# Editing a Nanobody Against a Clostridiaceae NUDIX Protein

The target, a NUDIX domain-containing protein from a Clostridiaceae bacterium: MIKVTFHSDTEVDEKNLIIAIIASIYNKKWVFCKHSKRGTFEMPAGRREKNESIENTARRELYEETGATKFDLYPVSVYSVIENHQTNYGKLFFADIKVMKRIPEGSEMDFIILSDNLPEKLTYEYIQTKLFEKALEYAISNSFISS

The starting nanobody (VHH), or binder: QVQLVESGGGSVQAGGSLRLSCAASGNTSILENVGWFRQAPGKEREGVAALIPINGVTYYADSVKGRFTVSLDNAKNTVYLQMNSLKPEDTALYYCAATTAIPGPRWTRQEFWAYWGQGTQVTVSA

Modelled complex:
């Protein structure tokens, strides 16, 4: 059983946030990446590195996986995933990408797609669906996307 | 439904130039990202160039850099491959391909490209 829960920023110490995930738009369409090995789509995401803030993780991963060099980044929510008696914490961001350049050399991403909706073949489908829905609510509420 | 149509192939002497064109029949609004590939007799099909109009990114195979240029004419919804300083090694059947996905550094992987033309022959004599 997988459970996704959203938390206030004060409930979880930043040092326990191990993953940043970024629901991103470019030209009003959502950005999804296709991983070279998994064959499925995912929102840009990655693990926090030593001595890195979770926000800087989000900025770094967004660039590394999409080639985005100019964007506005907004925190949406801390979240937890409970699976097999383990709890992992992450932070969900929303990004409004202004400038996208080449996907960097060395990226694990084969390509990206721009989509109006969630793609059908998602990595960790349940988790990403919950996170995307939260980010979509944020984007609509803040007038980045029309409903 | 959608078919890509290449044109502009032909025979030319080494050192010459040709310009290939790629257009979509039926609905030109789906020409988003375009790649050029080629296949010489007895060889595997290889990537030549790609154009991603939304951000202006281009890719070129090392063997053609500085000699070939990919471009888009928005008014005609046509992508061109300008081939200068042609060599006998450039002799091949040239294909255009299109996709709505934005390719990265591995743009030459053919499975990323959803639509393919039937090819136009380029022959470069010594």
């Amino acid at each position: 059983m997988i459970k996704v829960t959203f938390h206030s920023d004060t409930e979880v110490d930043e040092k326990n946030l191990i993953i940043a995930i970024i629901a991103s738009i470019y030209n009003k369409k959502w950005v999804f990446c296709k991983h070279s090995k998994r064959g499925t789509f995912e929102m840009p995401a990655g693990r926090r590195e030593k001595n890195e803030s979770i926000e800087n993780t989000a900025r770094r991963e967004l660039y590394e996986e999409t080639g985005a060099t100019k964007f506005d980044l907004y925190p949406v929510s801390v979240y937890s995933v409970i699976e097999n008696h383990q709890t992992n914490y992450g932070k969900l961001f929303f990004a409004d990408i202004k400038v996208m350049k080449r996907i960097p050399e060395g990226s694990e991403m084969d390509f990206i797609i721009l989509s109006d909706n969630l793609p059908e073949k998602l990595t960790y489908e349940y988790i990403q669906t919950k996170l995307f829905e939260k980010a979509l609510e944020y984007a609509i509420s803040n007038s980045f996307i029309s409903s | 439904q959608v078919q890509l149509v290449e044109s502009g192939g032909g025979s030319v002497q080494a050192g010459g130039s040709l310009r290939l064109s790629c257009a979509a029949s039926g609905n030109t609004s789906i020409l988003e990202n375009v790649g050029w590939f080629r296949q010489a007799p007895g060889k595997e099909r290889e990537g030549v160039a790609a154009l991603i109009p939304i951000n202006g990114v281009t890719y070129y195979a090392d063997s053609v850099k500085g000699r070939f240029t990919v471009s888009l004419d928005n008014a005609k919804n046509t992508v061109y491959l300008q081939m200068n300083s042609l060599k006998p090694e450039d002799t091949a059947l040239y294909y255009c391909a299109a996709t709505t996905a934005i390719p990265g550094p591995r743009w030459t992987r053919q499975e990323f490209w959803a639509y393919w033309g039937q090819g136009t022959q380029v022959t470069v004599s010594a």

The site consists mainly of target residues M100 to L114, which run from a strand through a loop into another strand, with Y26 alongside. The binder's CDR2 meets Y26 and the stretch from M100 to R102. Its CDR3 lies along the rest, pairing backbone to backbone with target D110 and I112.

All structures and outcomes here are computed, and none was measured in the laboratory. Residues are numbered sequentially along each chain, without an antibody numbering scheme. Each round edits the binder and is compared with the working design, the best one so far.

## The CDR2 patch and the CDR3 strand pairing

Round 1 makes T58D/R109K, a change predicted to be neutral for binding. In CDR2, binder T58 hydrogen-bonds to target R102 through its backbone, which aspartate does equally well. In CDR3, lysine preserves the positive charge and the salt bridge to target D110, and also packs against that residue. Binder N55 loses its hydrogen bond to target M100, and binder Y59 its contact with target R102, at no evident net cost. Neither edit is kept.

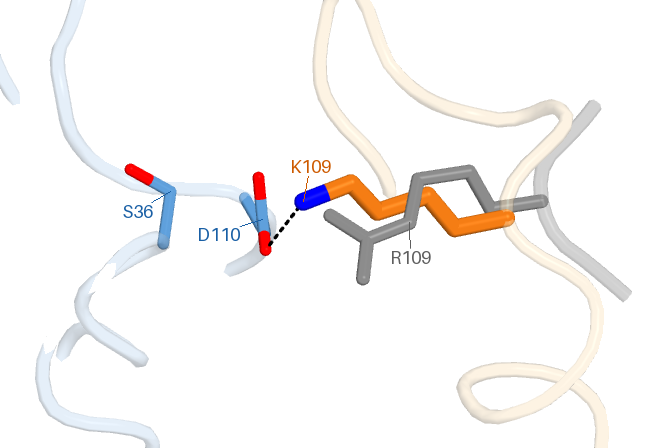
R109K near target S36 and D110, with the old side chain in gray, the new one in orange and target residues in blue. These views use one predicted model apiece and draw its polar contacts as dashes; the text goes by what most predictions agree on, which may be fewer bonds.

Round 2 tests N55D in CDR2. According to the prediction, this variant binds the target far worse than the working design, and the model cannot place it reliably. Binder N55 hydrogen-bonds to the backbone of target M100. Aspartate is nearly the same shape, but it cannot donate a hydrogen bond and carries a negative charge. Since round 1 lost this bond harmlessly, the charge is the likelier problem. Asparagine stays.

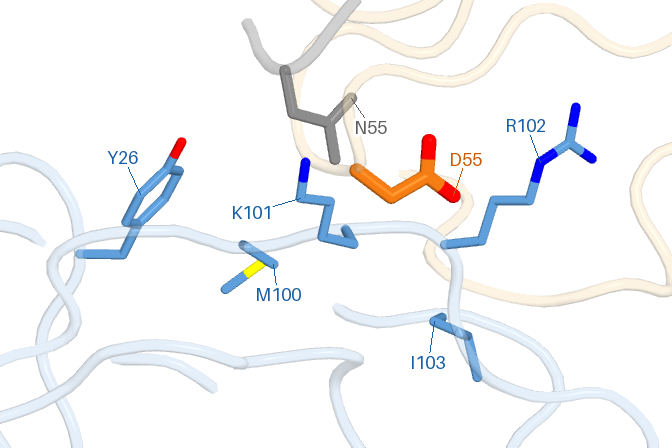
N55D laid onto the earlier design's pose, near target Y26, M100, K101, R102 and I103.

Round 3 introduces I102L in CDR3, and the modelled association deteriorates sharply, leaving no dependable pose. Binder I102 pairs its backbone with target I112 and packs against target I112 and L114. Leucine is just as hydrophobic but branches farther from the backbone. Isoleucine's branch at the beta carbon favors an extended chain, and may suit both the pairing and the packing. The edit is dropped.

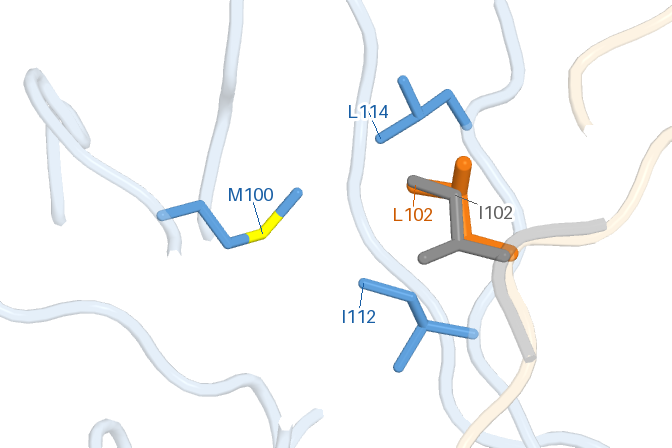
I102L beside target M100, I112 and L114.

Round 4 makes V57P in CDR2, which is predicted to hurt binding badly and gives no trustworthy complex. Binder V57 rests against target K101 and R102, whose long side chains offer nonpolar surface. Proline is also nonpolar, but its ring restricts the backbone and removes an amide hydrogen. It plausibly distorts the segment that carries the neighboring T58 bond to target R102, and valine is retained.

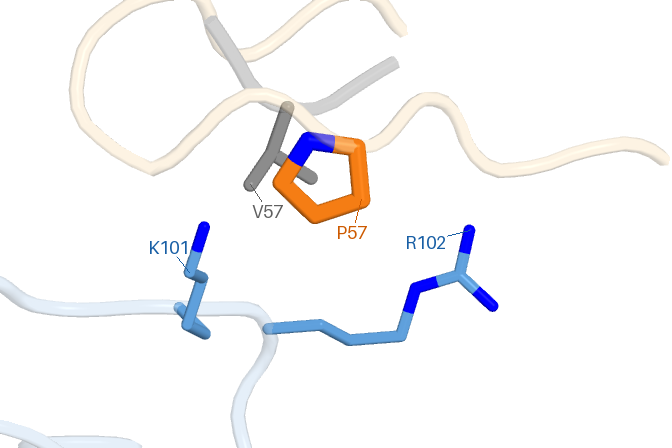
V57P beside target K101 and R102.

## CDR3 along the target strand and loop

Round 5 combines A101V/G104W. The variant is predicted to bind far worse than the working design, with no convincing placement. Binder A101 packs on target F111, while binder G104 pairs its backbone with target D110. Tryptophan adds great bulk where there was no side chain, so crowding is a reasonable guess, but the valine's share cannot be separated out. Both edits are discarded.

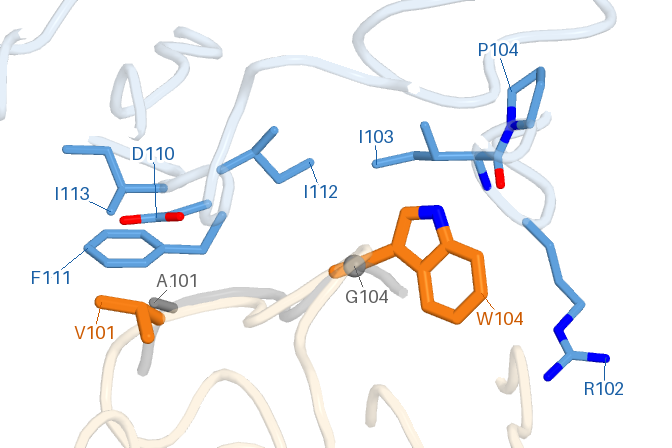
A101V and G104W near target R102, I103, P104 and D110 to I113.

Round 6 tries A101R alone, and the computed association improves. Arginine packs on target F111 as alanine did, while the hydrogen bond from binder N55 to target M100 disappears. A long, flexible side chain may cover more of the aromatic ring while leaving its charged tip in solvent. Position 101 evidently need not be small, although this does not show whether a branched valine fits. A101R enters the working design.

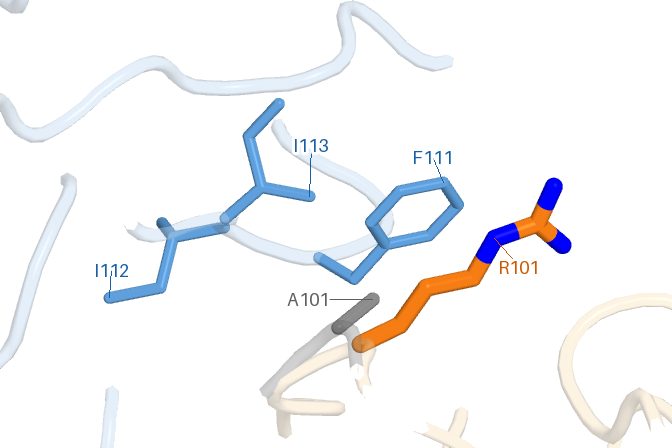
A101R beside target F111, I112 and I113.

Round 7 makes P105D/F112V, both in CDR3. The change is predicted to hurt binding severely, and no reliable pose emerges. Binder P105 packs on target I103 and E105, and binder F112 on target D110 and F111. One edit exchanges a rigid ring for an acid near a target glutamate, and the other shrinks a broad aromatic surface. Either could be responsible, and neither is kept.

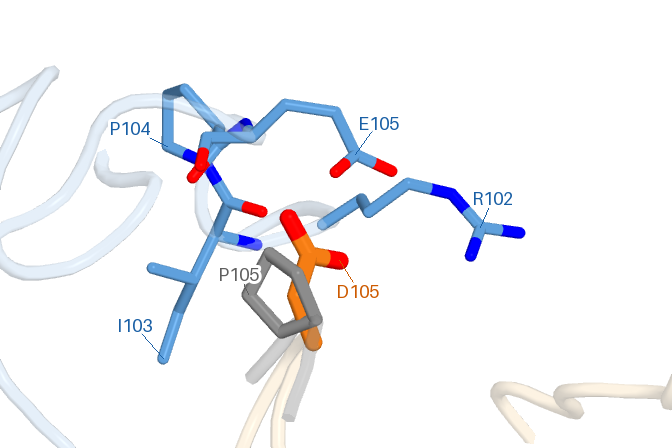
P105D laid onto the earlier design's pose, near target R102, I103, P104 and E105.

Round 8 tests P105E. According to the prediction, it binds about as well as the working design. The new glutamate packs on target E105 despite their like charges, but no longer on target I103. Elsewhere, binder I54 reaches target N27, binder N55 regains its bond to target M100, and binder R106 packs on target D110. Position 105 therefore tolerates an acid, which weakens charge repulsion as an explanation for round 7. With no net gain, proline stays.

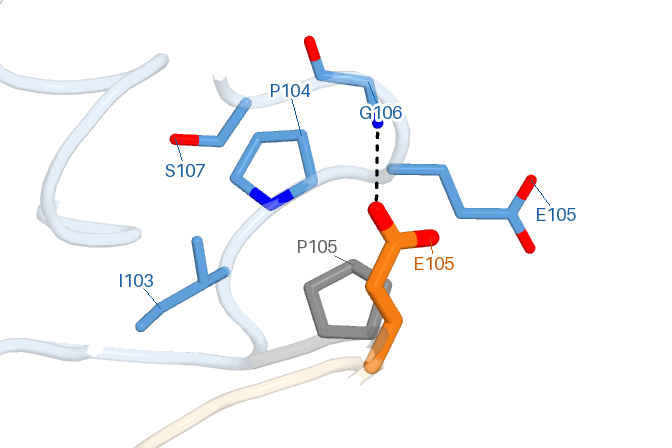
P105E beside target residues I103 to S107.

## CDR1 and the contacts of the other loops

Round 9 introduces N33T in CDR1, and the modelled association improves. Neither side chain makes a lasting contact with the target, so direct contacts do not explain the result. Elsewhere, binder N55 bonds to target M100 again, binder V57 gains packing on target K101, and binder R101 comes near the like charge of target K34. Threonine may act indirectly, by influencing how the binding loops sit. N33T is carried forward.

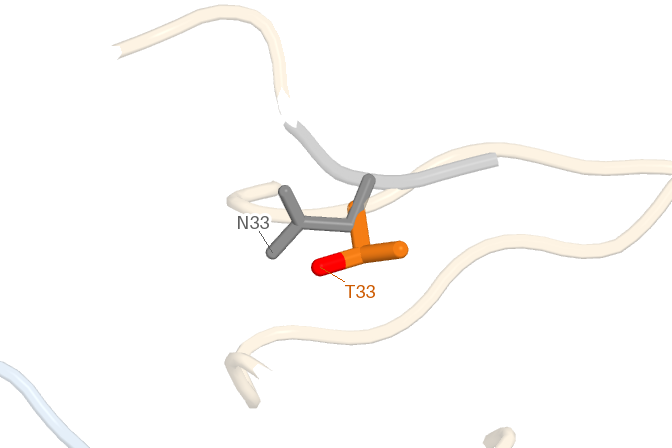
N33T, with no target residue close enough to be drawn.

Round 10 makes N55F/I102Y, a change predicted to hurt binding greatly. Binder F55 trades the hydrogen bond to target M100 for packing on target M100 and Y26, while binder I54 loses its contact with Y26. Binder Y102 keeps the backbone pairing and the packing on target I112 and L114, and also reaches target I113. Binder R101 moves away from target K34. Broader contact need not mean a better fit: the rings may displace their neighbors, though neither can be singled out. Both are rejected.

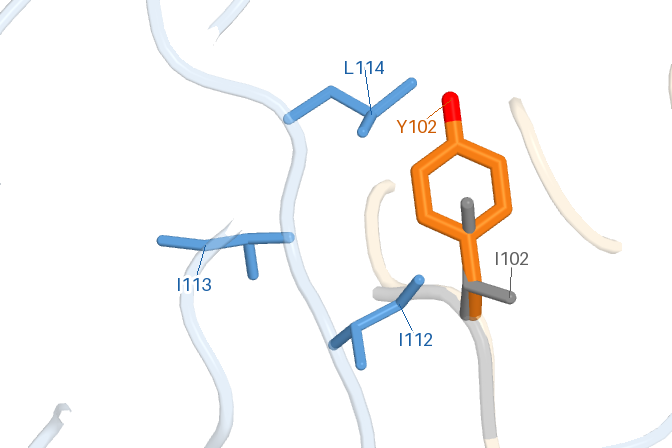
I102Y beside target I112, I113 and L114.

## Around target D110 and F111

Round 11 combines Y59F/R106K, and the variant is predicted to bind much like the working design. In CDR2, phenylalanine packs on target R102 as tyrosine did, suggesting that the hydroxyl is dispensable. In CDR3, binder R106 forms a salt bridge with target D110 and hydrogen-bonds to the backbone of target S107 and M109, whereas lysine only grazes D110. Binder R101 again leaves the vicinity of target K34. The contacts do not explain why losing the arginine's network costs so little. Neither edit is adopted.

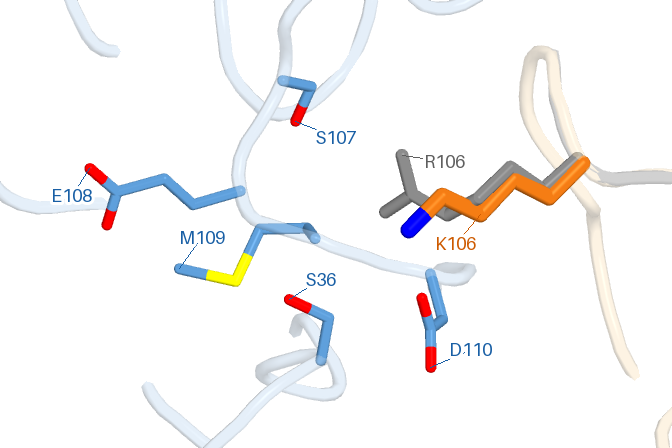
R106K near target S36 and S107 to D110.

Round 12 makes T28I/P103L, and the computed association improves. Position 28, in CDR1, has no persistent target contact before or after. In CDR3, binder P103 only brushes target I103, D110 and F111, whereas leucine packs against F111, a natural partner for a hydrophobic side chain. The backbone bond between binder G104 and target D110 is lost. The new packing is a plausible source of the gain, but T28I may contribute too. Both edits join the working design.

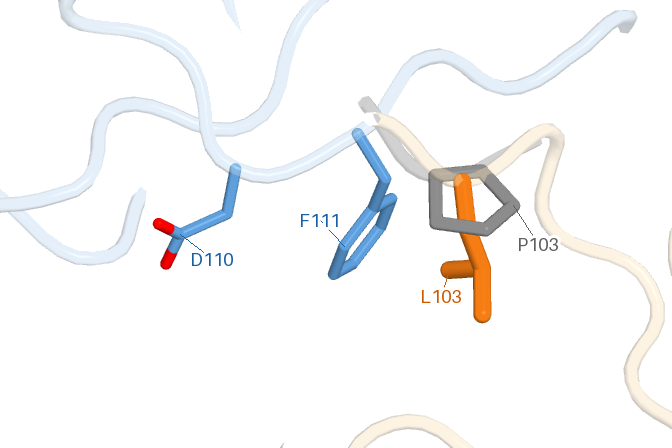
P103L beside target D110 and F111.

Round 13 tests R106Y/F112G, which is predicted to hurt binding heavily. Tyrosine lacks arginine's charge and makes only glancing contact with target S107, M109 and D110. Glycine gives up the packing of binder F112 on target D110 and F111, and may also loosen CDR3. The loss cannot be divided between the edits, and both are discarded.

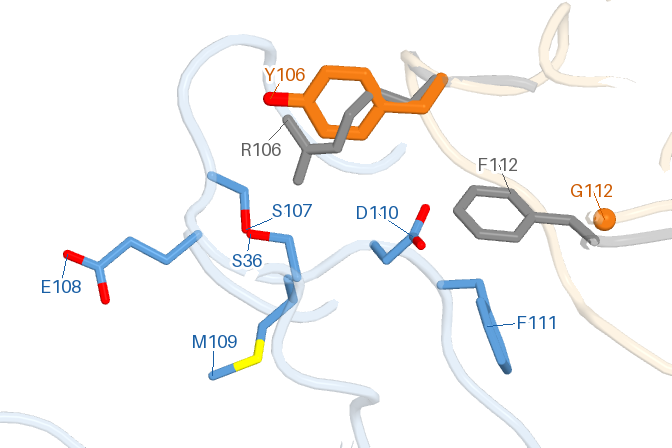
R106Y and F112G near target S36 and S107 to F111.

Round 14 makes F112S alone. According to the prediction, this variant binds worse than the working design. Small, polar serine has no sustained target contact where phenylalanine covered target D110 and F111. Binder R109 regains a salt bridge to target D110, but this does not compensate. The result suggests that the ring's packing matters, consistent with rounds 7 and 13, which also removed it. Phenylalanine stays.

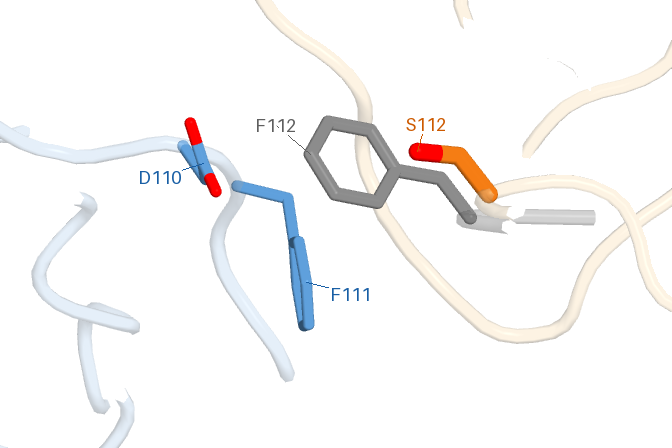
F112S beside target D110 and F111.

Round 15 tries R106K alone, and the modelled association holds. This time lysine forms the salt bridge to target D110, though it still lacks arginine's hydrogen bonds to the backbone of target S107 and M109. Together with round 11, this suggests that those bonds are dispensable and that either basic residue serves here. The working design is unchanged.

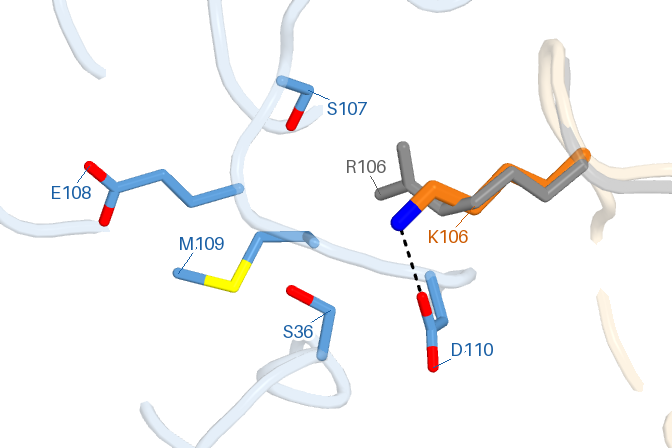
R106K near target S36, S107, E108, M109 and D110.

## The resulting design

The best design overall carries T28I/N33T/A101R/P103L. It is predicted to bind far better than the starting nanobody, and its interface is modelled with confidence.

Its sequence is: QVQLVESGGGSVQAGGSLRLSCAASGNISILETVGWFRQAPGKEREGVAALIPINGVTYYADSVKGRFTVSLDNAKNTVYLQMNSLKPEDTALYYCAATTRILGPRWTRQEFWAYWGQGTQVTVSA

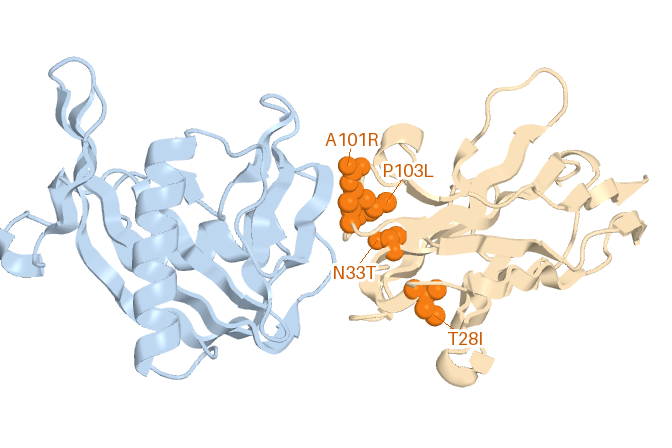
The whole final complex, with the target in pale blue, the binder in pale orange and the side chains that differ from the start as orange spheres.

## What this target wants from a binder

The predictions favor a CDR3 that lies along the target strand and covers target F111. Binder R101, L103 and F112 all pack there, with the clearest evidence for arginine over alanine at 101 and phenylalanine over serine at 112. Binder position 102 is best left as isoleucine, paired with target I112 and packed on L114. Near target D110, binder position 106 accepts arginine or lysine.

In CDR2, the predictions favor asparagine at 55 against the backbone of target M100, and valine at 57 against target K101 and R102. Binder positions 58, 59, 105 and 109 tolerate some substitutions without net gain. In CDR1, threonine at 33 is favored despite making no steady contact, while isoleucine at 28 is supported only in combination with L103.

The edits to avoid are N55D, V57P, I102L and the replacement of binder F112 by a small residue. Bulky aromatics at binder positions 55, 102, 104 and 106 are also suspect, although each was tested only alongside another edit.